The site on this target, a phage integrase family protein from Rhodobacterales, poses a problem of mixed chemistry. Its helices and loops are rich in arginine, with acidic, aromatic and small nonpolar side chains in between. A binder has to accommodate these closely spaced charges while finding surface to pack against.

Target sequence: MPDLTERGFVATKPWPDWMLEALANAPDDVRIAGELIRGTGQRPAASIKMLRSVFKGEWVSITDEKGDKTFDIYCPARLRMLVESLEKGPRHVLAKSENAPRSYDSVEKSFRAWRTTLVDLAKEHGDYARRYTLHALLRRLSGAAGRELQTCRRSSCSARIRSSAV

Starting binder, a 79-residue minibinder: MLSELRRYLRRVERLVDDDDYDYDDDYYEILDEAIMFVFFNYEMDPNDEYYDDDYDKKYDEFKKNPKLLRSTIRSILSQ

A model of the two together, with the target as the first chain:
Amino acid sequence: MPDLTERGFVATKPWPDWMLEALANAPDDVRIAGELIRGTGQRPAASIKMLRSVFKGEWVSITDEKGDKTFDIYCPARLRMLVESLEKGPRHVLAKSENAPRSYDSVEKSFRAWRTTLVDLAKEHGDYARRYTLHALLRRLSGAAGRELQTCRRSSCSARIRSSAV
Amino acid sequence: MLSELRRYLRRVERLVDDDDYDYDDDYYEILDEAIMFVFFNYEMDPNDEYYDDDYDKKYDEFKKNPKLLRSTIRSILSQ
Repeated sequence: MPDLTERGFVATKPWPDWMLEALANAPDDVRIAGELIRGTGQRPAASIKMLRSVFKGEWVSITDEKGDKTFDIYCPARLRMLVESLEKGPRHVLAKSENAPRSYDSVEKSFRAWRTTLVDLAKEHGDYARRYTLHALLRRLSGAAGRELQTCRRSSCSARIRSSAV
Repeated sequence: MLSELRRYLRRVERLVDDDDYDYDDDYYEILDEAIMFVFFNYEMDPNDEYYDDDYDKKYDEFKKNPKLLRSTIRSILSQ
């Protein structure tokens, strides 16, 4: 059995602060994917496929995993401004072409390339950049900061519900 | 470590052995995490300065062929 060096294990962990901060400087496709996940609380593949049409000002229409139900969540100003800044025309926020989204694999490959640029930054924080997947960003959001993500509008219906504390 | 590797094997087997498994977030999460776990713990140090293109090519190989990932994990567990 090959022995592991000080890296000893790789378990899924939430994104640390240093990585979330670094996202601002990621290539556009990685940054947009990350901001979609961060702002909607949706899993990466679902986020990458989002249509521009689900963004309706202060609200984002979310369809559950089974596709049975649609509900609105508050769209954080950060994400709303990002979506509004994007070139009009394509149907998807993260477009491959006018009518198709980028594939998960194509975005994930860009993510891996970006993550490789973070190796030295991670070492400065006593960390390993490659332990963090796109799904690990969502795990960051499930803690105390994640509890401020939008819930279904029906329960408390308030503009004060925001994901600003992410 | 070996108990976590066995957990990953079970998850990967569900993807590989189910012809109707959807390419959804569960699929991608399981596959990406299992590849990361196998590579970091049993293949090589991806933080090493020699890792760049060869690491990415190896990653892509497993993503395109999850059956190879399954057999690699089984090989590690058998010795």

All structures and binding outcomes here come from computation, and none has been measured. Each candidate carries mutations in the binder and is compared with the parent, the best design up to that point.

## Candidate 1: Y59D

Y59D, in helix 3, is predicted to impair binding severely. The parent's tyrosine packs against target R112, whereas the mutant cannot be placed reliably. Aspartate complements arginine in charge, but it is short and has no ring, so a broad packing surface probably matters more here.

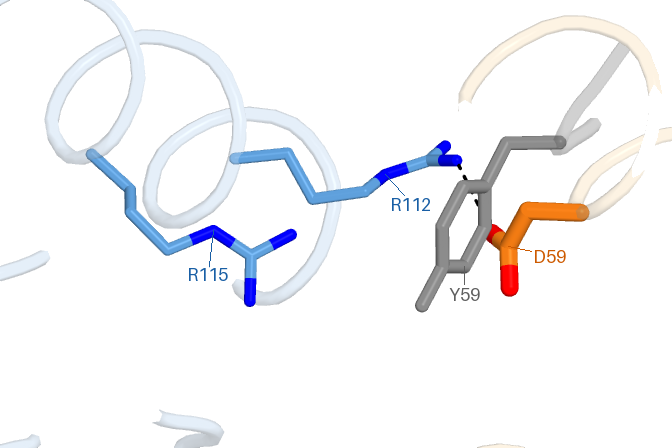
Y59D near target R112 and R115, with the old side chain gray, the new one orange and target residues blue. Throughout, dashed lines are the polar contacts of just the one model drawn; the description keeps to bonds found in a majority of the models.

## Candidate 2: D25S and I76M

Together, D25S in helix 2 and I76M in helix 4 are predicted to impair binding greatly. D25 packs along target R43, P44 and A45 and hydrogen-bonds to H135 and the backbone of A45 and A46. I76 has no lasting contact. No dependable pose emerges, and loss of the D25 carboxylate is the likelier cause, though it is not isolated.

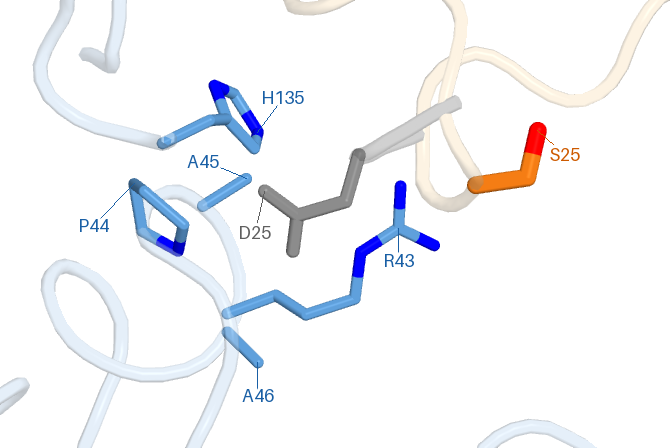
D25S laid onto the parent's pose, beside target R43, P44, A45, A46 and H135.

## Candidate 3: F37Y and K63R

This candidate combines F37Y in helix 2 with K63R in helix 3 and is predicted to impair binding. Position 37 goes from grazing target V10 to packing on G8. R63 keeps the lysine's salt bridges to target D105 and E108 and adds packing on E108. The pose shifts, but the contacts do not explain the decline.

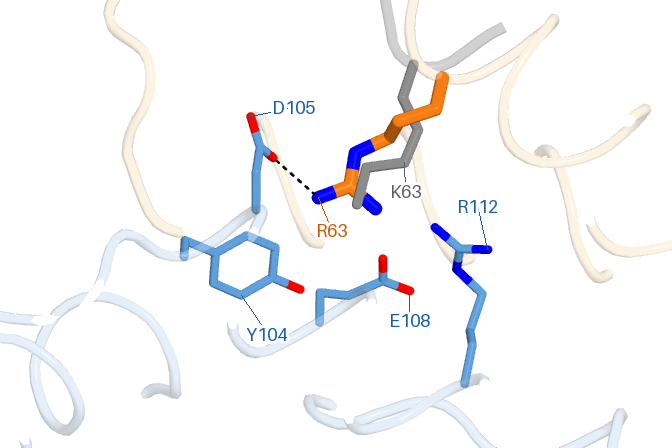
K63R with target Y104, D105, E108 and R112.

## Candidate 4: M36I and F39L

M36I and F39L, both in helix 2, are predicted to improve binding. M36 packs on target R115 and R130, while the shorter, branched isoleucine rests on R131. Neither residue at 39 holds a steady contact. Binder D56 switches its salt bridge from target R112 to R130, and binder Y51 and K63 lose contact with target R130 and D105, respectively. Repacking among the arginines may help, but neither mutation can be credited alone. Both enter the parent.

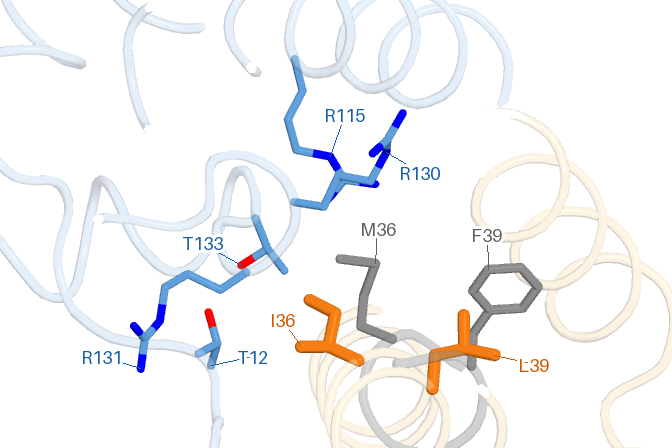
M36I and F39L, with target T12, R115, R130, R131 and T133.

## Candidate 5: E33R and D56H

Binding is predicted to be sharply impaired by E33R in helix 2 with D56H in helix 3. In the parent, E33 packs on target T12 and pairs with R139, while D56 hydrogen-bonds to target T116 and pairs with R130. The mutant has no trustworthy pose. Removing both acids and adding a cation plausibly clashes with this positive surface.

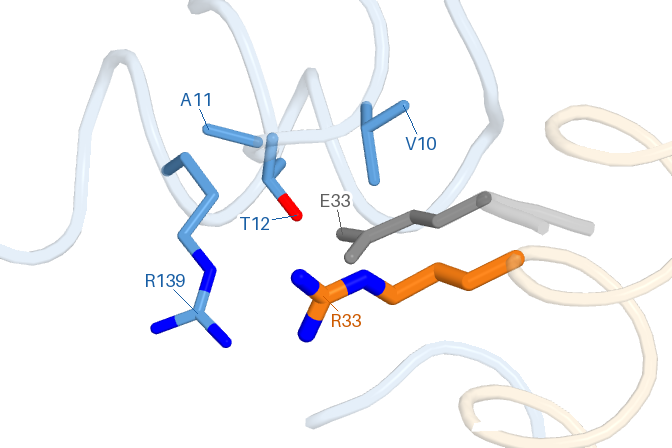
E33R near target V10, A11, T12 and R139.

## Candidate 6: Y28D and D60K

Y28D in helix 2 and D60K in helix 3 are jointly predicted to impair binding heavily. Y28 packs on target A45 and Y104, and D60 forms a salt bridge with target R112. The modelling settles on no clear arrangement for the mutant. The missing ring, the reversed charge, or both could be responsible.

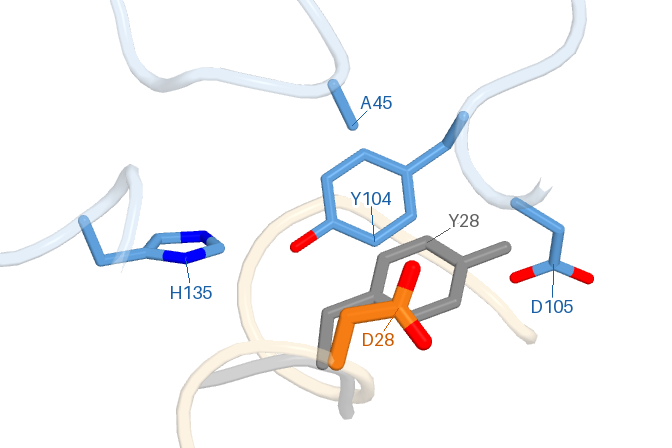
Y28D laid onto the parent's pose, among target A45, Y104, D105 and H135.

## Candidate 7: E29S

On its own, E29S in helix 2 is predicted to impair binding greatly. Serine still packs on target H135, but the glutamate's salt bridge to R43 disappears. This suggests that the position needs an acid with enough reach to meet the arginine.

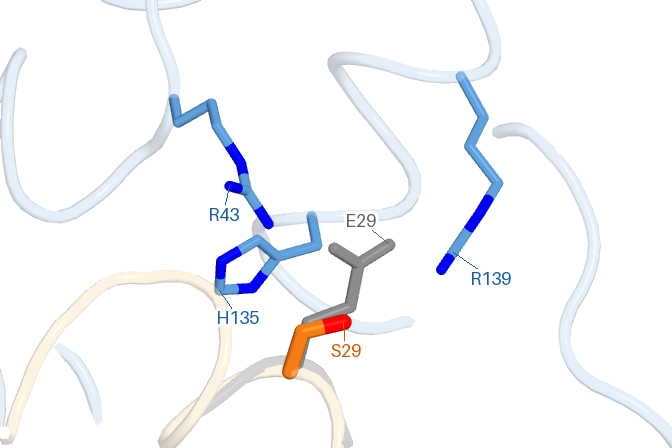
E29S with target R43, H135 and R139.

## Candidate 8: D60Y

The helix 3 mutation D60Y is predicted to impair binding. A salt bridge to target R112 gives way to a glancing tyrosine contact, and new packing of binder I36 on target A11 apparently fails to compensate. Position 60 seems to serve R112 better with a charge, unlike neighbouring Y59 with its ring.

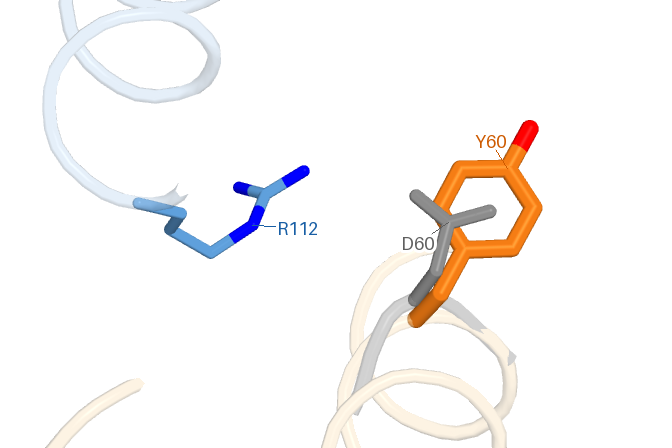
D60Y beside target R112.

## Candidate 9: D25F and E29A

With D25F and E29A in helix 2, binding is predicted to be severely impaired. Neither replacement side chain can reproduce the hydrogen bonds of D25 around target A45, A46 and H135, or the salt bridge from E29 to target R43. The binder's placement becomes uncertain, consistent with this patch needing polar partners.

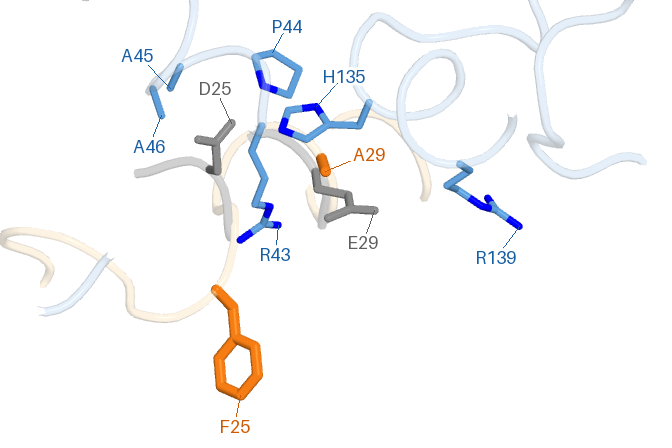
D25F and E29A laid onto the parent's pose, with target R43, P44, A45, A46, H135 and R139.

## Candidate 10: F40Y

F40Y, in helix 2, is predicted to leave binding essentially unchanged. Phenylalanine packs on target V10, Y128, R130 and R131, and tyrosine keeps V10 and Y128. The added hydroxyl seems tolerated but brings no benefit, so the parent retains F40.

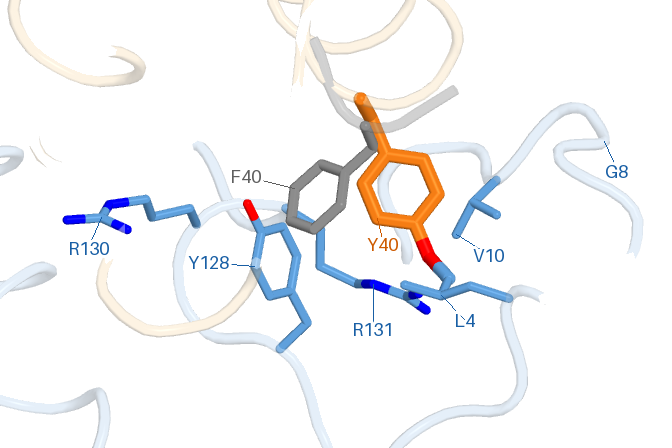
F40Y among target L4, G8, V10, Y128, R130 and R131.

## Candidate 11: E29S and F40Y

Combining E29S and F40Y in helix 2 is predicted to impair binding sharply. Here Y40 preserves all the phenylalanine's packing, and binder P46 gains contact with target Y128. S29 again touches target H135 without bridging to R43. Given the single mutants, E29S most likely accounts for the decline.

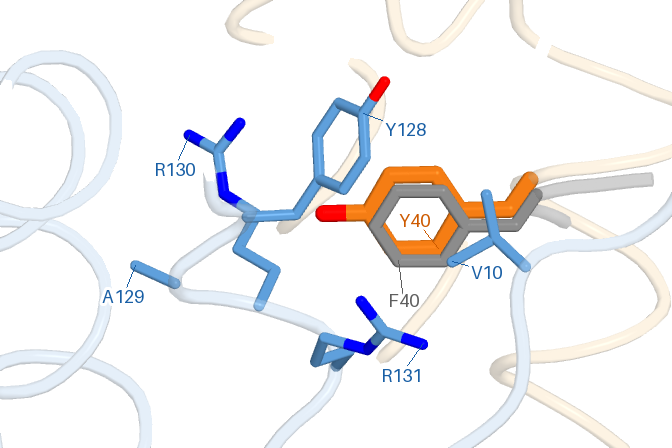
F40Y with target V10, Y128, A129, R130 and R131.

## Candidate 12: N41S

N41S, in helix 2, is predicted to impair binding. The asparagine hydrogen-bonds to the backbone of target V10, while serine only brushes R7, G8 and F9. Binder M1 picks up packing on target T5. Serine is probably too short to preserve the backbone bond.

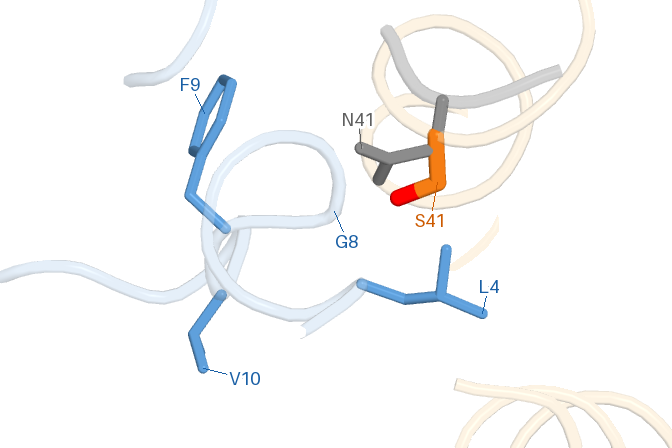
N41S near target L4, G8, F9 and V10.

## Candidate 13: E4R and D25Q

The pairing of E4R in helix 1 with D25Q in helix 2 is predicted to impair binding greatly. Position 4 moves from a faint touch to packing on target F9. Q25 keeps only packing on target R43, losing the aspartate's hydrogen bonds. A longer, neutral amide seems a poor substitute, although the new arginine could also contribute.

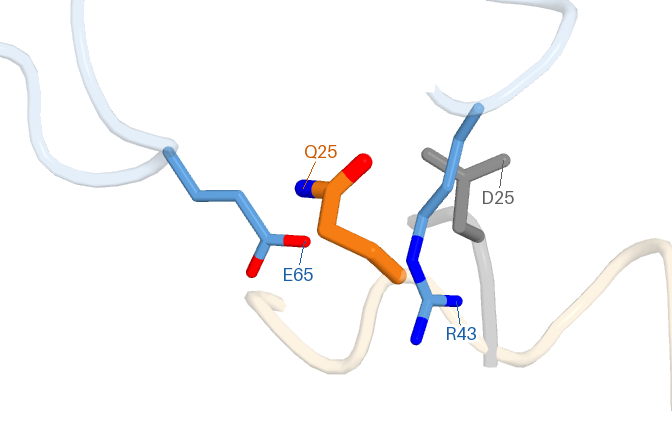
D25Q with target R43 and E65, the old binder laid onto the new pose.

## Candidate 14: L15I

L15I, in helix 1, is predicted to improve binding. Neither side chain makes sustained contact with the target, so the interface offers no explanation. An effect on the binder's own packing is possible. I15 joins the parent.

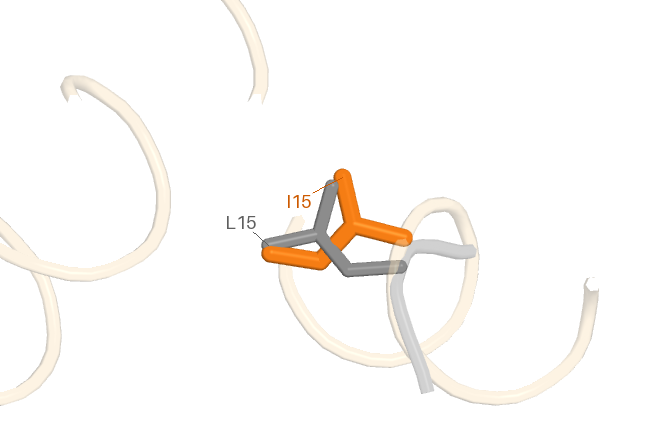
L15I, with no target residue close enough to be drawn.

## Candidate 15: Y8R and I36N

Y8R in helix 1 and I36N in helix 2 are predicted to impair binding severely. Position 8 trades a light touch on target A11 for one on T12. N36 leaves target R131, hydrogen-bonds to R115 and the R130 backbone, and packs on T133. The pose shifts: binder D25 loses contacts with target R43, P44 and A45, and binder D32 comes close to the like-charged target D105. These costs may outweigh the new bonds, but neither mutation is isolated.

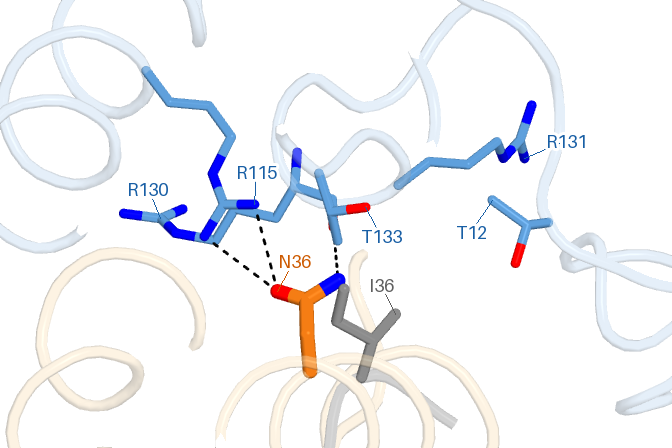
I36N with target T12, R115, R130, R131 and T133.

## Candidate 16: D32N and I36S

D32N and I36S, both in helix 2, are predicted to improve binding. D32 sits near the like-charged target E108, whereas neutral N32 hydrogen-bonds to D105 and E108 and packs on Y104 and E108. S36 gives up target R131 and just grazes T133. The pose shifts, with binder D25 leaving target R43, P44 and A45 to pack on Y104 and bond to its backbone. Binder Y28 gains packing on target D105. Replacing repulsion with hydrogen bonds is a plausible explanation, though I36S may share the credit. Both mutations are kept.

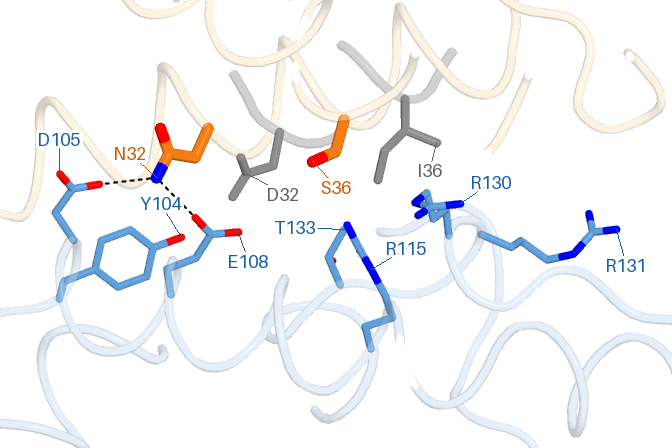
D32N and I36S with target Y104, D105, E108, R115, R130, R131 and T133.

## What the predictions favor

Candidate 16 is the best design overall. It differs from the start by L15I, D32N, M36S and F39L, and is predicted to bind far better, with a confidently modelled interface.

Final sequence: MLSELRRYLRRVERIVDDDDYDYDDDYYEILNEAISFVLFNYEMDPNDEYYDDDYDKKYDEFKKNPKLLRSTIRSILSQ

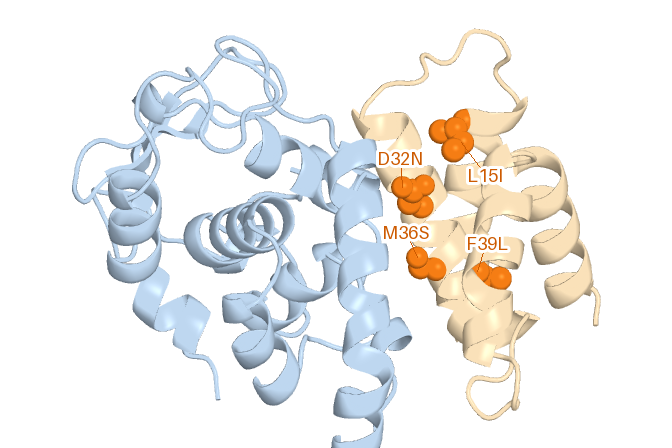
The final complex, with the target pale blue, the binder pale orange and side chains that differ from the start as orange spheres.

The predictions favor a binder whose helix 2 matches the target's charges locally. Binder D26 and E29 pair with target R43, and E29 has the clearest support from mutation. Binder E33 hydrogen-bonds to target T133 and H135. Aspartate is favored at 25, although its partners change with the pose and every replacement comes with another mutation. Facing the acidic target D105 and E108, position 32 appears to prefer a neutral amide, at least alongside a small serine at 36, while binder K63 pairs with D105.

Aromatic side chains supply much of the packing. Binder Y28 lies on target Y104, binder Y59 on target R112, and binder Y51 and Y55 on target R130, which also pairs with binder D52. Position 40, against target Y128, accepts phenylalanine or tyrosine.

The predictions argue against shortening and neutralizing E29, exchanging the Y59 ring for an acid, and, less directly, reversing acids that face arginines. They also favor keeping N41 and D60, though their contacts belong to the earlier pose. Extra contacts alone are a poor guide, since several candidates gain them and are still predicted to bind more weakly.